Client: The target is a PTS EIIB type-3 domain-containing protein from the Terrabacteria group.

Target sequence: MKKILIVCSGGMSSAIVEKALKTEADKKGVELEASAVGSPQAQDAIENNDWDMILVAPQVRNRFDTFKGYADKKGITIENIPPRDYSPLGGPHLLKLIEES

Starting nanobody: QVQLVETGGGLVQPGGSLRLSCTASGFPSSLFYMRWVRQAPGKGLEWLSGIMIDTGETTYADSVKGRFTISRDNAKNTLYLQMNSLQPDDTAVYFCAARVQEYDPYRGRPRQYDYWGQGTQVTVSS

Here is the predicted structure of the unmutated complex.
Amino acid sequence: MKKILIVCSGGMSSAIVEKALKTEADKKGVELEASAVGSPQAQDAIENNDWDMILVAPQVRNRFDTFKGYADKKGITIENIPPRDYSPLGGPHLLKLIEES
Amino acid sequence: QVQLVETGGGLVQPGGSLRLSCTASGFPSSLFYMRWVRQAPGKGLEWLSGIMIDTGETTYADSVKGRFTISRDNAKNTLYLQMNSLQPDDTAVYFCAARVQEYDPYRGRPRQYDYWGQGTQVTVSS
């Protein structure tokens, strides 16, 4: 089972993307666990947990290098979510991104 | 064949110390990160500490800073966790885990692989 952290601005869009990813993973029999935190909580979440991958929402990509600094110290893969994949229809592309990293 | 083997667990009284060892074998040169993770009874996995292989840089969870020390003996290919001031809530199965990154020429980007030991039991009880 892979543990995925989504760093987002919060609100309904993160829940929609998290659900789209989980739905696609279930459909393909892939076991993953996804959690979402807002940008202010990202440092603590990254530094104090063992994540397999961090996905950064488009709304907070201006802080990507900061989050990458935290992740690199722990060997955690971190990627930006393309804006086209940050949607109810983005599940397949997000799952492919996770599987390929 | 890649293997991680943890040793050094056991029963210890509160306030005591233990040193865990994790011997790694069969790893390719692309091994870049090792860490200790524990699972207390009825709880999820808790990351404790990690070390970057190429730089030696160490990181610690807030819950164990000052009590636990991670180190590595490159000659023995062995990861250590020195645990001091142990308390009953440190009771858990302790796992060693290693992260490997290998270039995938068909994808044009690295792929990450994660390997886990089978764990060693630590019990802190009076």

Consultant: The structures and binding effects here are computed estimates, and only experiments could confirm them.

Client: What does R35→N + E57→Y + R99→T do to the starting binder, our first reference?

Consultant: Predicted affinity decreases sharply. In the reference, binder R35 and R99 form salt bridges with target D50 and D52, respectively. R99 also hydrogen-bonds to the target backbone at W51 and G75, while binder E57 rests against target K73. The variant has no reliable modelled pose, plausibly because both arginines are gone from this acidic patch.

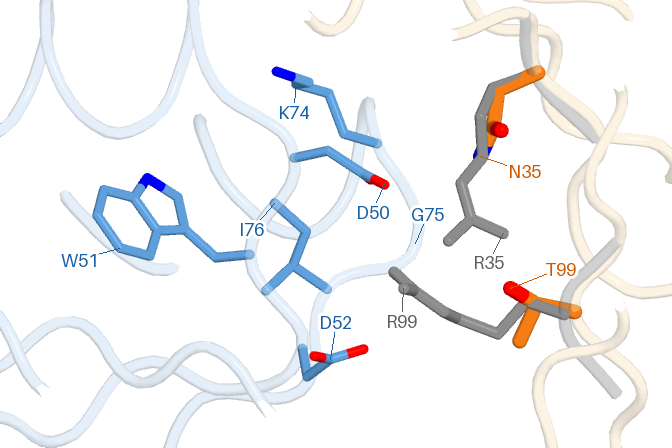
R99→T and R35→N are overlaid on the reference pose, with old side chains gray, new ones orange and target residues, including D50, W51, D52 and G75, blue. The close-ups each come from a single predicted structure, whose polar contacts are dashed; the text follows the consensus of the predictions, so the two can differ.

Client: How about Y33→E + R111→H?

Consultant: This comes out far behind in the prediction. Binder Y33 originally lies against target K74 and G75, and binder R111 only grazes target E99, E100 and S101. The variant cannot be placed with confidence. Losing the aromatic ring may matter, as may making the binder more negative.

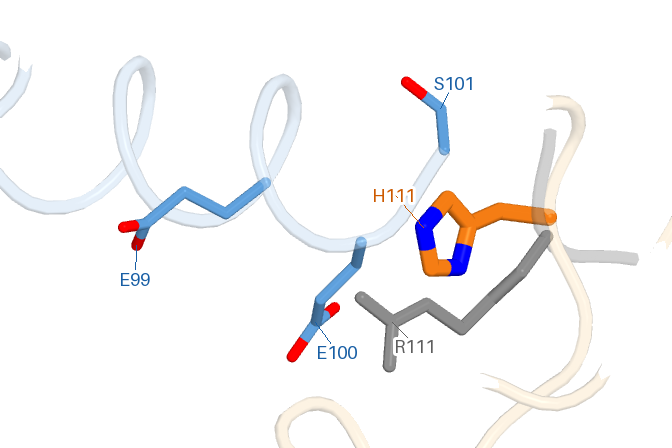
R111→H is shown on the reference pose with target E99, E100 and S101.

Client: And Y33→N + M52→Y + T59→W?

Consultant: The predicted effect is strongly negative. The original three side chains together cover target K73, K74 and G75, and no dependable pose emerges after their replacement. Shrinking one while enlarging two may spoil the fit around that stretch.

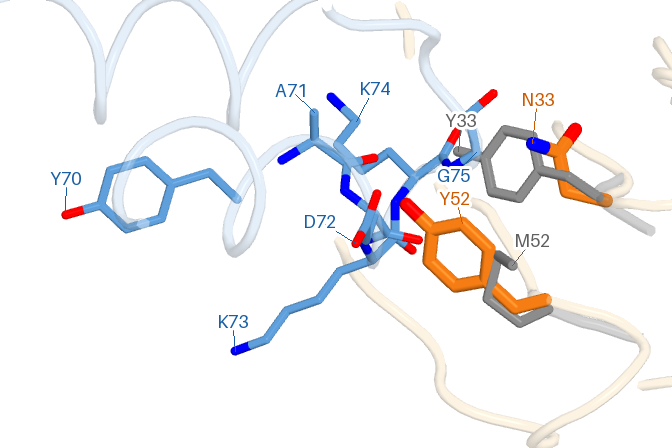
M52→Y and Y33→N appear on the reference pose beside target Y70 through G75.

Client: What happens with R35→K + T59→E + R99→S?

Consultant: It is predicted to weaken binding greatly. The new contacts are uncertain, but lysine lacks the broad hydrogen-bonding group that binder R35 offers target D50, and serine cannot reproduce the salt bridge to target D52. Any attraction between the new glutamate and target K73 or K74 seems insufficient to compensate.

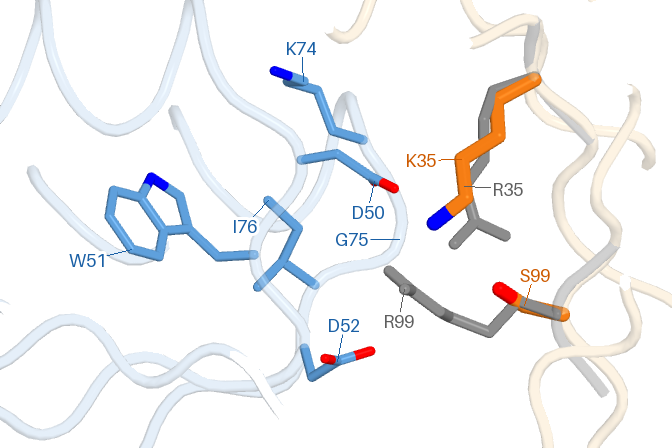
R99→S and R35→K are laid onto the reference pose near target D50, W51, D52 and G75.

Client: What about Q101→R alone?

Consultant: Predicted affinity increases, and this variant becomes the reference. Neither side chain at this CDR3 position holds a lasting target contact, and binder R111 now sits near the similarly charged target K2, so the contacts do not explain the gain. Longer-range attraction to the target's acidic residues is one possibility.

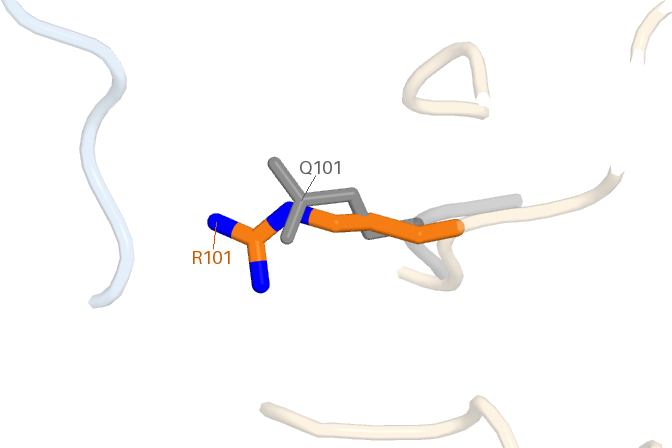
Q101→R is shown with no target residue close enough to draw.

Client: From there, how does R111→G fare?

Consultant: It comes out behind in the prediction, so R111 stays. Glycine removes the positive charge near target K2 but makes no stable contact, and binder R99 loses a salt bridge that it has with target D50 in the reference. A more flexible CDR3 might hold R99 less well.

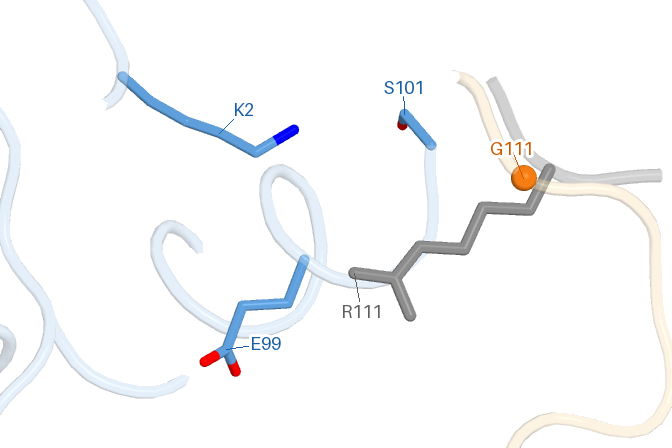
R111→G is shown with target K2, E99 and S101.

Client: What comes of M52→H + R109→K + R111→S?

Consultant: There is a large decrease in predicted affinity. In the reference, binder M52 lies along target K73 to G75, binder R109 pairs with target E100, and binder R111 is near target K2. The variant lacks a trustworthy pose. Polar histidine may substitute poorly for methionine, but the three effects cannot be separated.

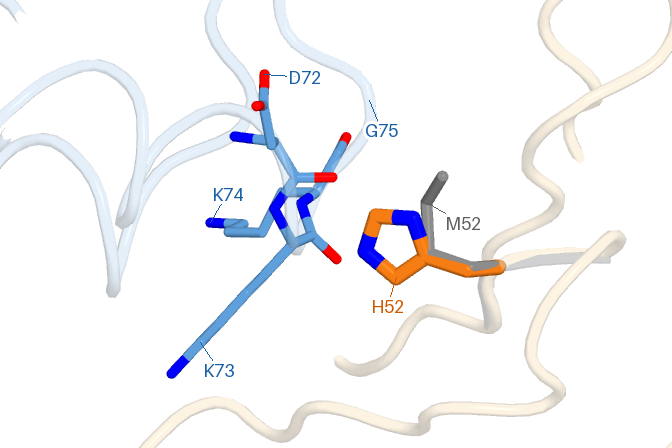
M52→H is overlaid on the reference pose beside target D72, K73, K74 and G75.

Client: And R35→Y + T59→Y + Q112→L?

Consultant: That combination falls far behind in the prediction. No convincing complex forms in the model. Tyrosine cannot keep binder R35's salt bridge to target D50, leucine's side chain cannot keep binder Q112's hydrogen bond to target T77, and the ring at binder position 59 may crowd target K73 and K74.

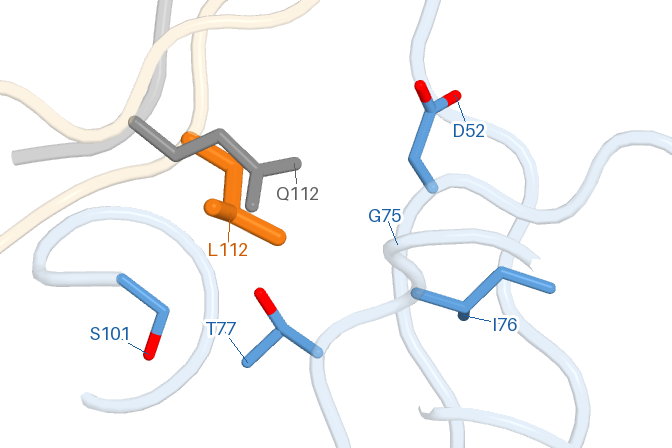
Q112→L appears on the reference pose with target D52, T77 and S101.

Client: What does R107→G do by itself?

Consultant: Predicted affinity is essentially unchanged, and the reference stays. By now binder R107 only brushes target E99 and E100, and glycine has no persistent contact. Binder R109 loses its salt bridge to target E100, while binder R111 is no longer close to target K2. Those changes may offset each other.

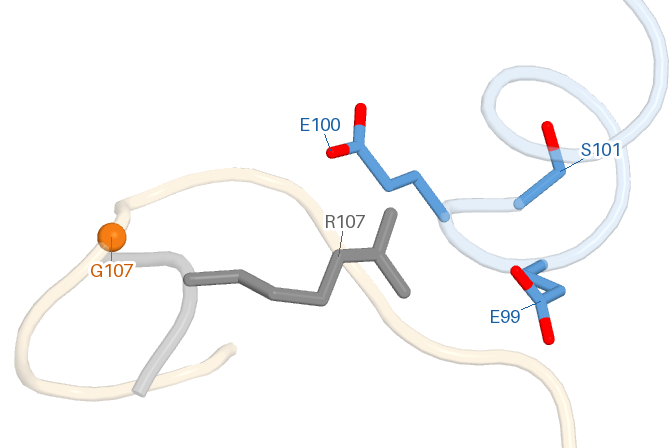
R107→G is shown with target E99, E100 and S101.

Client: How about M52→L + R107→Y?

Consultant: The pair is predicted to strengthen binding and is carried into the new reference. In CDR2, L52 touches only target K73, where methionine also reaches K74 and G75. In CDR3, Y107 settles against target E100, replacing a glancing contact. The ring may provide a better packing surface, though either replacement could supply the gain.

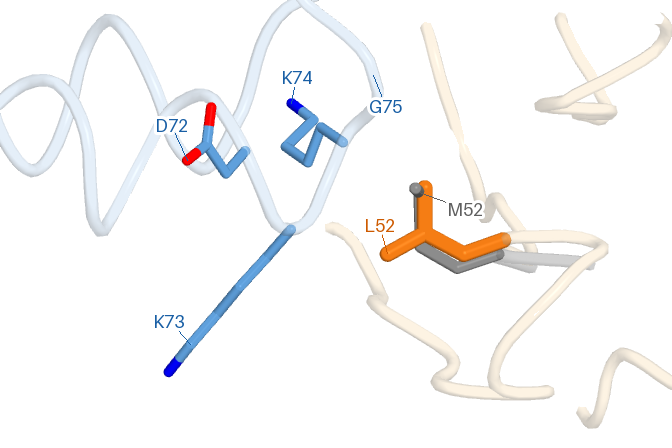
M52→L is shown beside target D72, K73, K74 and G75.

Client: What follows from L52→F + R101→K + Y107→R?

Consultant: Predicted affinity decreases steeply. The reference has binder L52 against target K73, binder Y107 against target E100, and binder R101 now hydrogen-bonded to target T77. The variant's placement is unreliable. Phenylalanine may be too bulky and rigid, which would fit the earlier variants carrying tyrosine or histidine there, but none isolates that position.

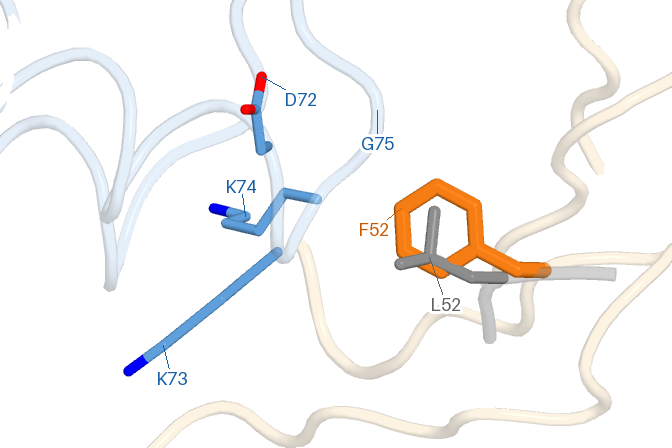
L52→F is shown with target D72 through G75.

Client: And R35→G + R109→W + D114→S?

Consultant: The predicted effect is again strongly negative. Binder R35 and R109 give up their salt bridges to target D50 and E100, and no clear pose remains. Removing binder D114 should ease repulsion from target D52, but any such benefit appears to be outweighed.

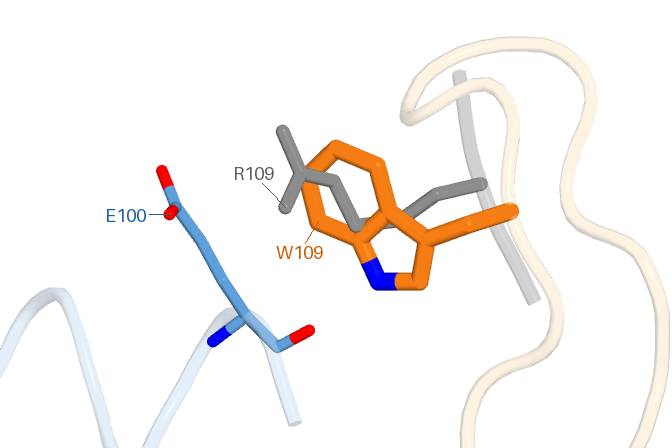
R109→W is laid onto the reference pose next to target E100.

Client: What about E102→R + R109→K + Q112→V?

Consultant: This variant comes out ahead in the prediction and becomes the reference. Binder K109 still lies against target E100, though without arginine's salt bridge. Binder V112 trades glutamine's hydrogen bond to target T77 for a backbone-to-backbone bond with target S101. Elsewhere, binder R99 gains a hydrogen bond to the target backbone at K74, binder R111 leans on target E100, and binder R101 loses its bond to target T77. Binder position 102 has no lasting contact either way, although its charge reversal might help at a distance.

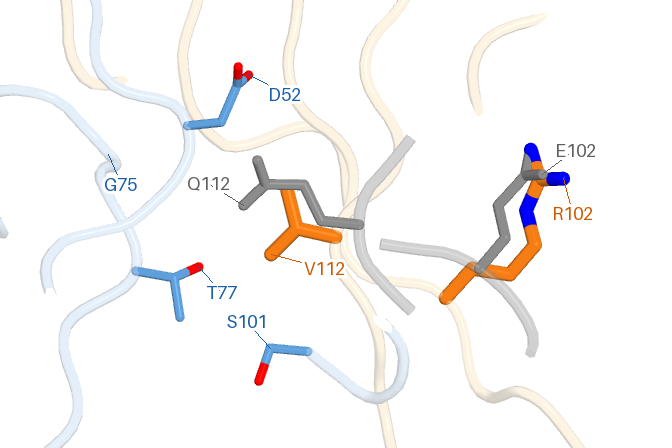
Q112→V and E102→R are shown with target D52, G75, T77 and S101.

Client: How does V100→A + Y106→R + P110→Y compare?

Consultant: The predicted effect is positive, so all three join the reference. None of the new CDR3 side chains consistently touches the target, and of the old ones only P110 skims target E100. Direct contacts leave this gain unexplained; altered loop shape or added positive charge could contribute.

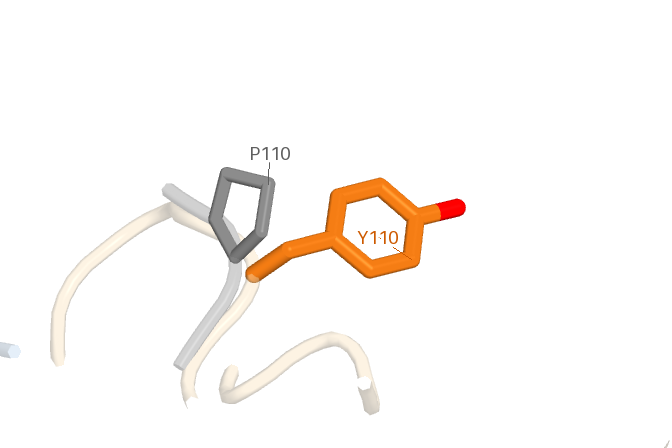
P110→Y is shown with no target residue near enough to draw.

Client: What does R111→K change?

Consultant: It comes out about level in the prediction, and the reference keeps R111. Both side chains hydrogen-bond to the target backbone at E99 and rest against target E100 and S101. Lysine avoids the close approach to target K2 without evident benefit, suggesting that this repulsion costs little.

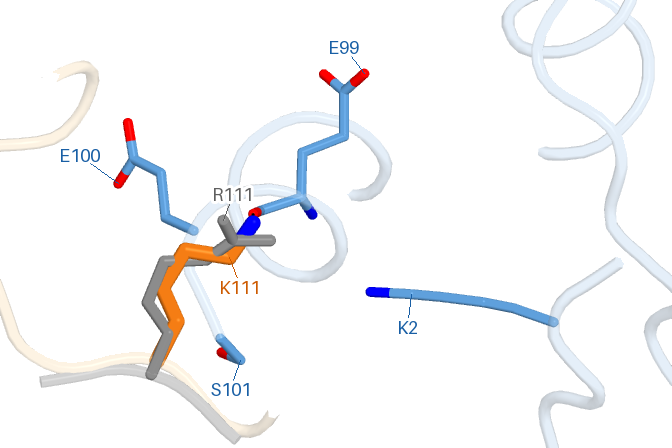
R111→K is shown with target K2, E99, E100 and S101.

Client: And Y107→R + V112→L + D114→N?

Consultant: It is predicted to weaken binding substantially. Binder N114 turns a like-charge encounter with target D52 into a hydrogen bond, and binder L112, like valine, makes only marginal contact. However, binder R107 loses tyrosine's packing against target E99 and E100. Also lost are binder R35's packing on target D50, binder R99's bond to the target backbone at G75, and binder R111's packing on target E100. A broad loosening seems to outweigh the local repair.

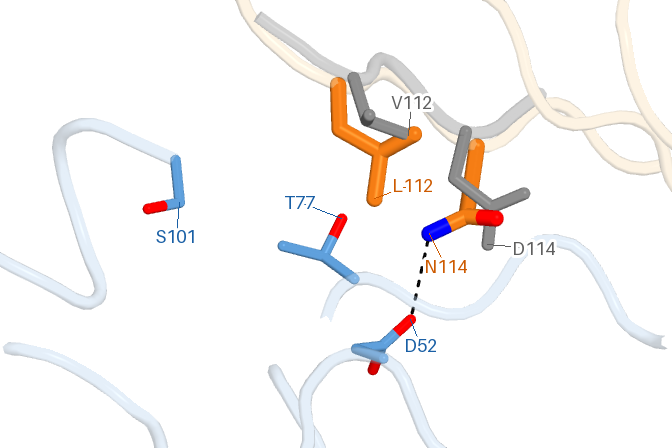
V112→L and D114→N are shown with target D52, T77 and S101.

Client: Which design is best overall?

Consultant: The current reference, which comes out far ahead of the start in the prediction and has a confidently modelled interface. It carries M52→L + V100→A + Q101→R + E102→R + Y106→R + R107→Y + R109→K + P110→Y + Q112→V.

Final sequence: QVQLVETGGGLVQPGGSLRLSCTASGFPSSLFYMRWVRQAPGKGLEWLSGILIDTGETTYADSVKGRFTISRDNAKNTLYLQMNSLQPDDTAVYFCAARARRYDPRYGKYRVYDYWGQGTQVTVSS

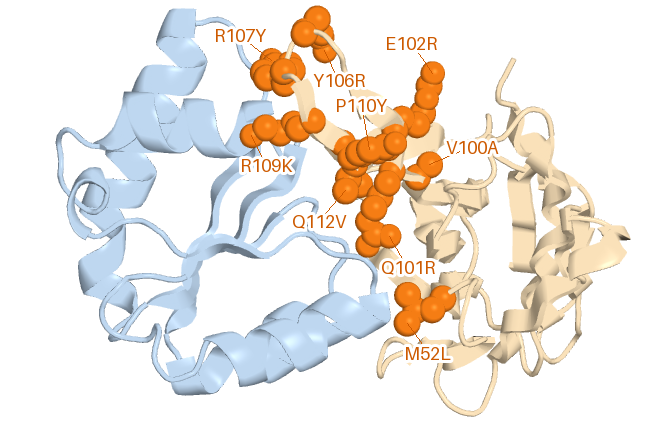
The whole final complex shows the target in pale blue and the binder in pale orange, with side chains that differ from the start as orange spheres.

Client: So what does this target want from a binder?

Consultant: The predictions favor arginines at binder positions 35 and 99, facing target D50 and D52, with R99 also bonding to the target backbone. Around target K73 to G75, they favor the binder's aromatic F32 and Y33, an aliphatic residue such as L52, and the retained E57 and T59. Framework W47 and D62 both contact target N48, but no variant tests them.

At the target's E99 to S101 end, the favored binder offers Y107 for packing, K109, which forms a salt bridge with target E100 in the final model, and either arginine or lysine at 111. Arginines at binder positions 101, 102 and 106 accompany predicted gains, though only Q101→R is isolated, and positive charge at 107 shows no such benefit.

The predictions disfavor glycine at binder position 111, and combinations that replace Y33, R35 or R99 or put rings at 52 or 59. Those combinations leave individual blame uncertain. Relieving a nearby like charge brings no predicted gain when established contacts are lost along with it.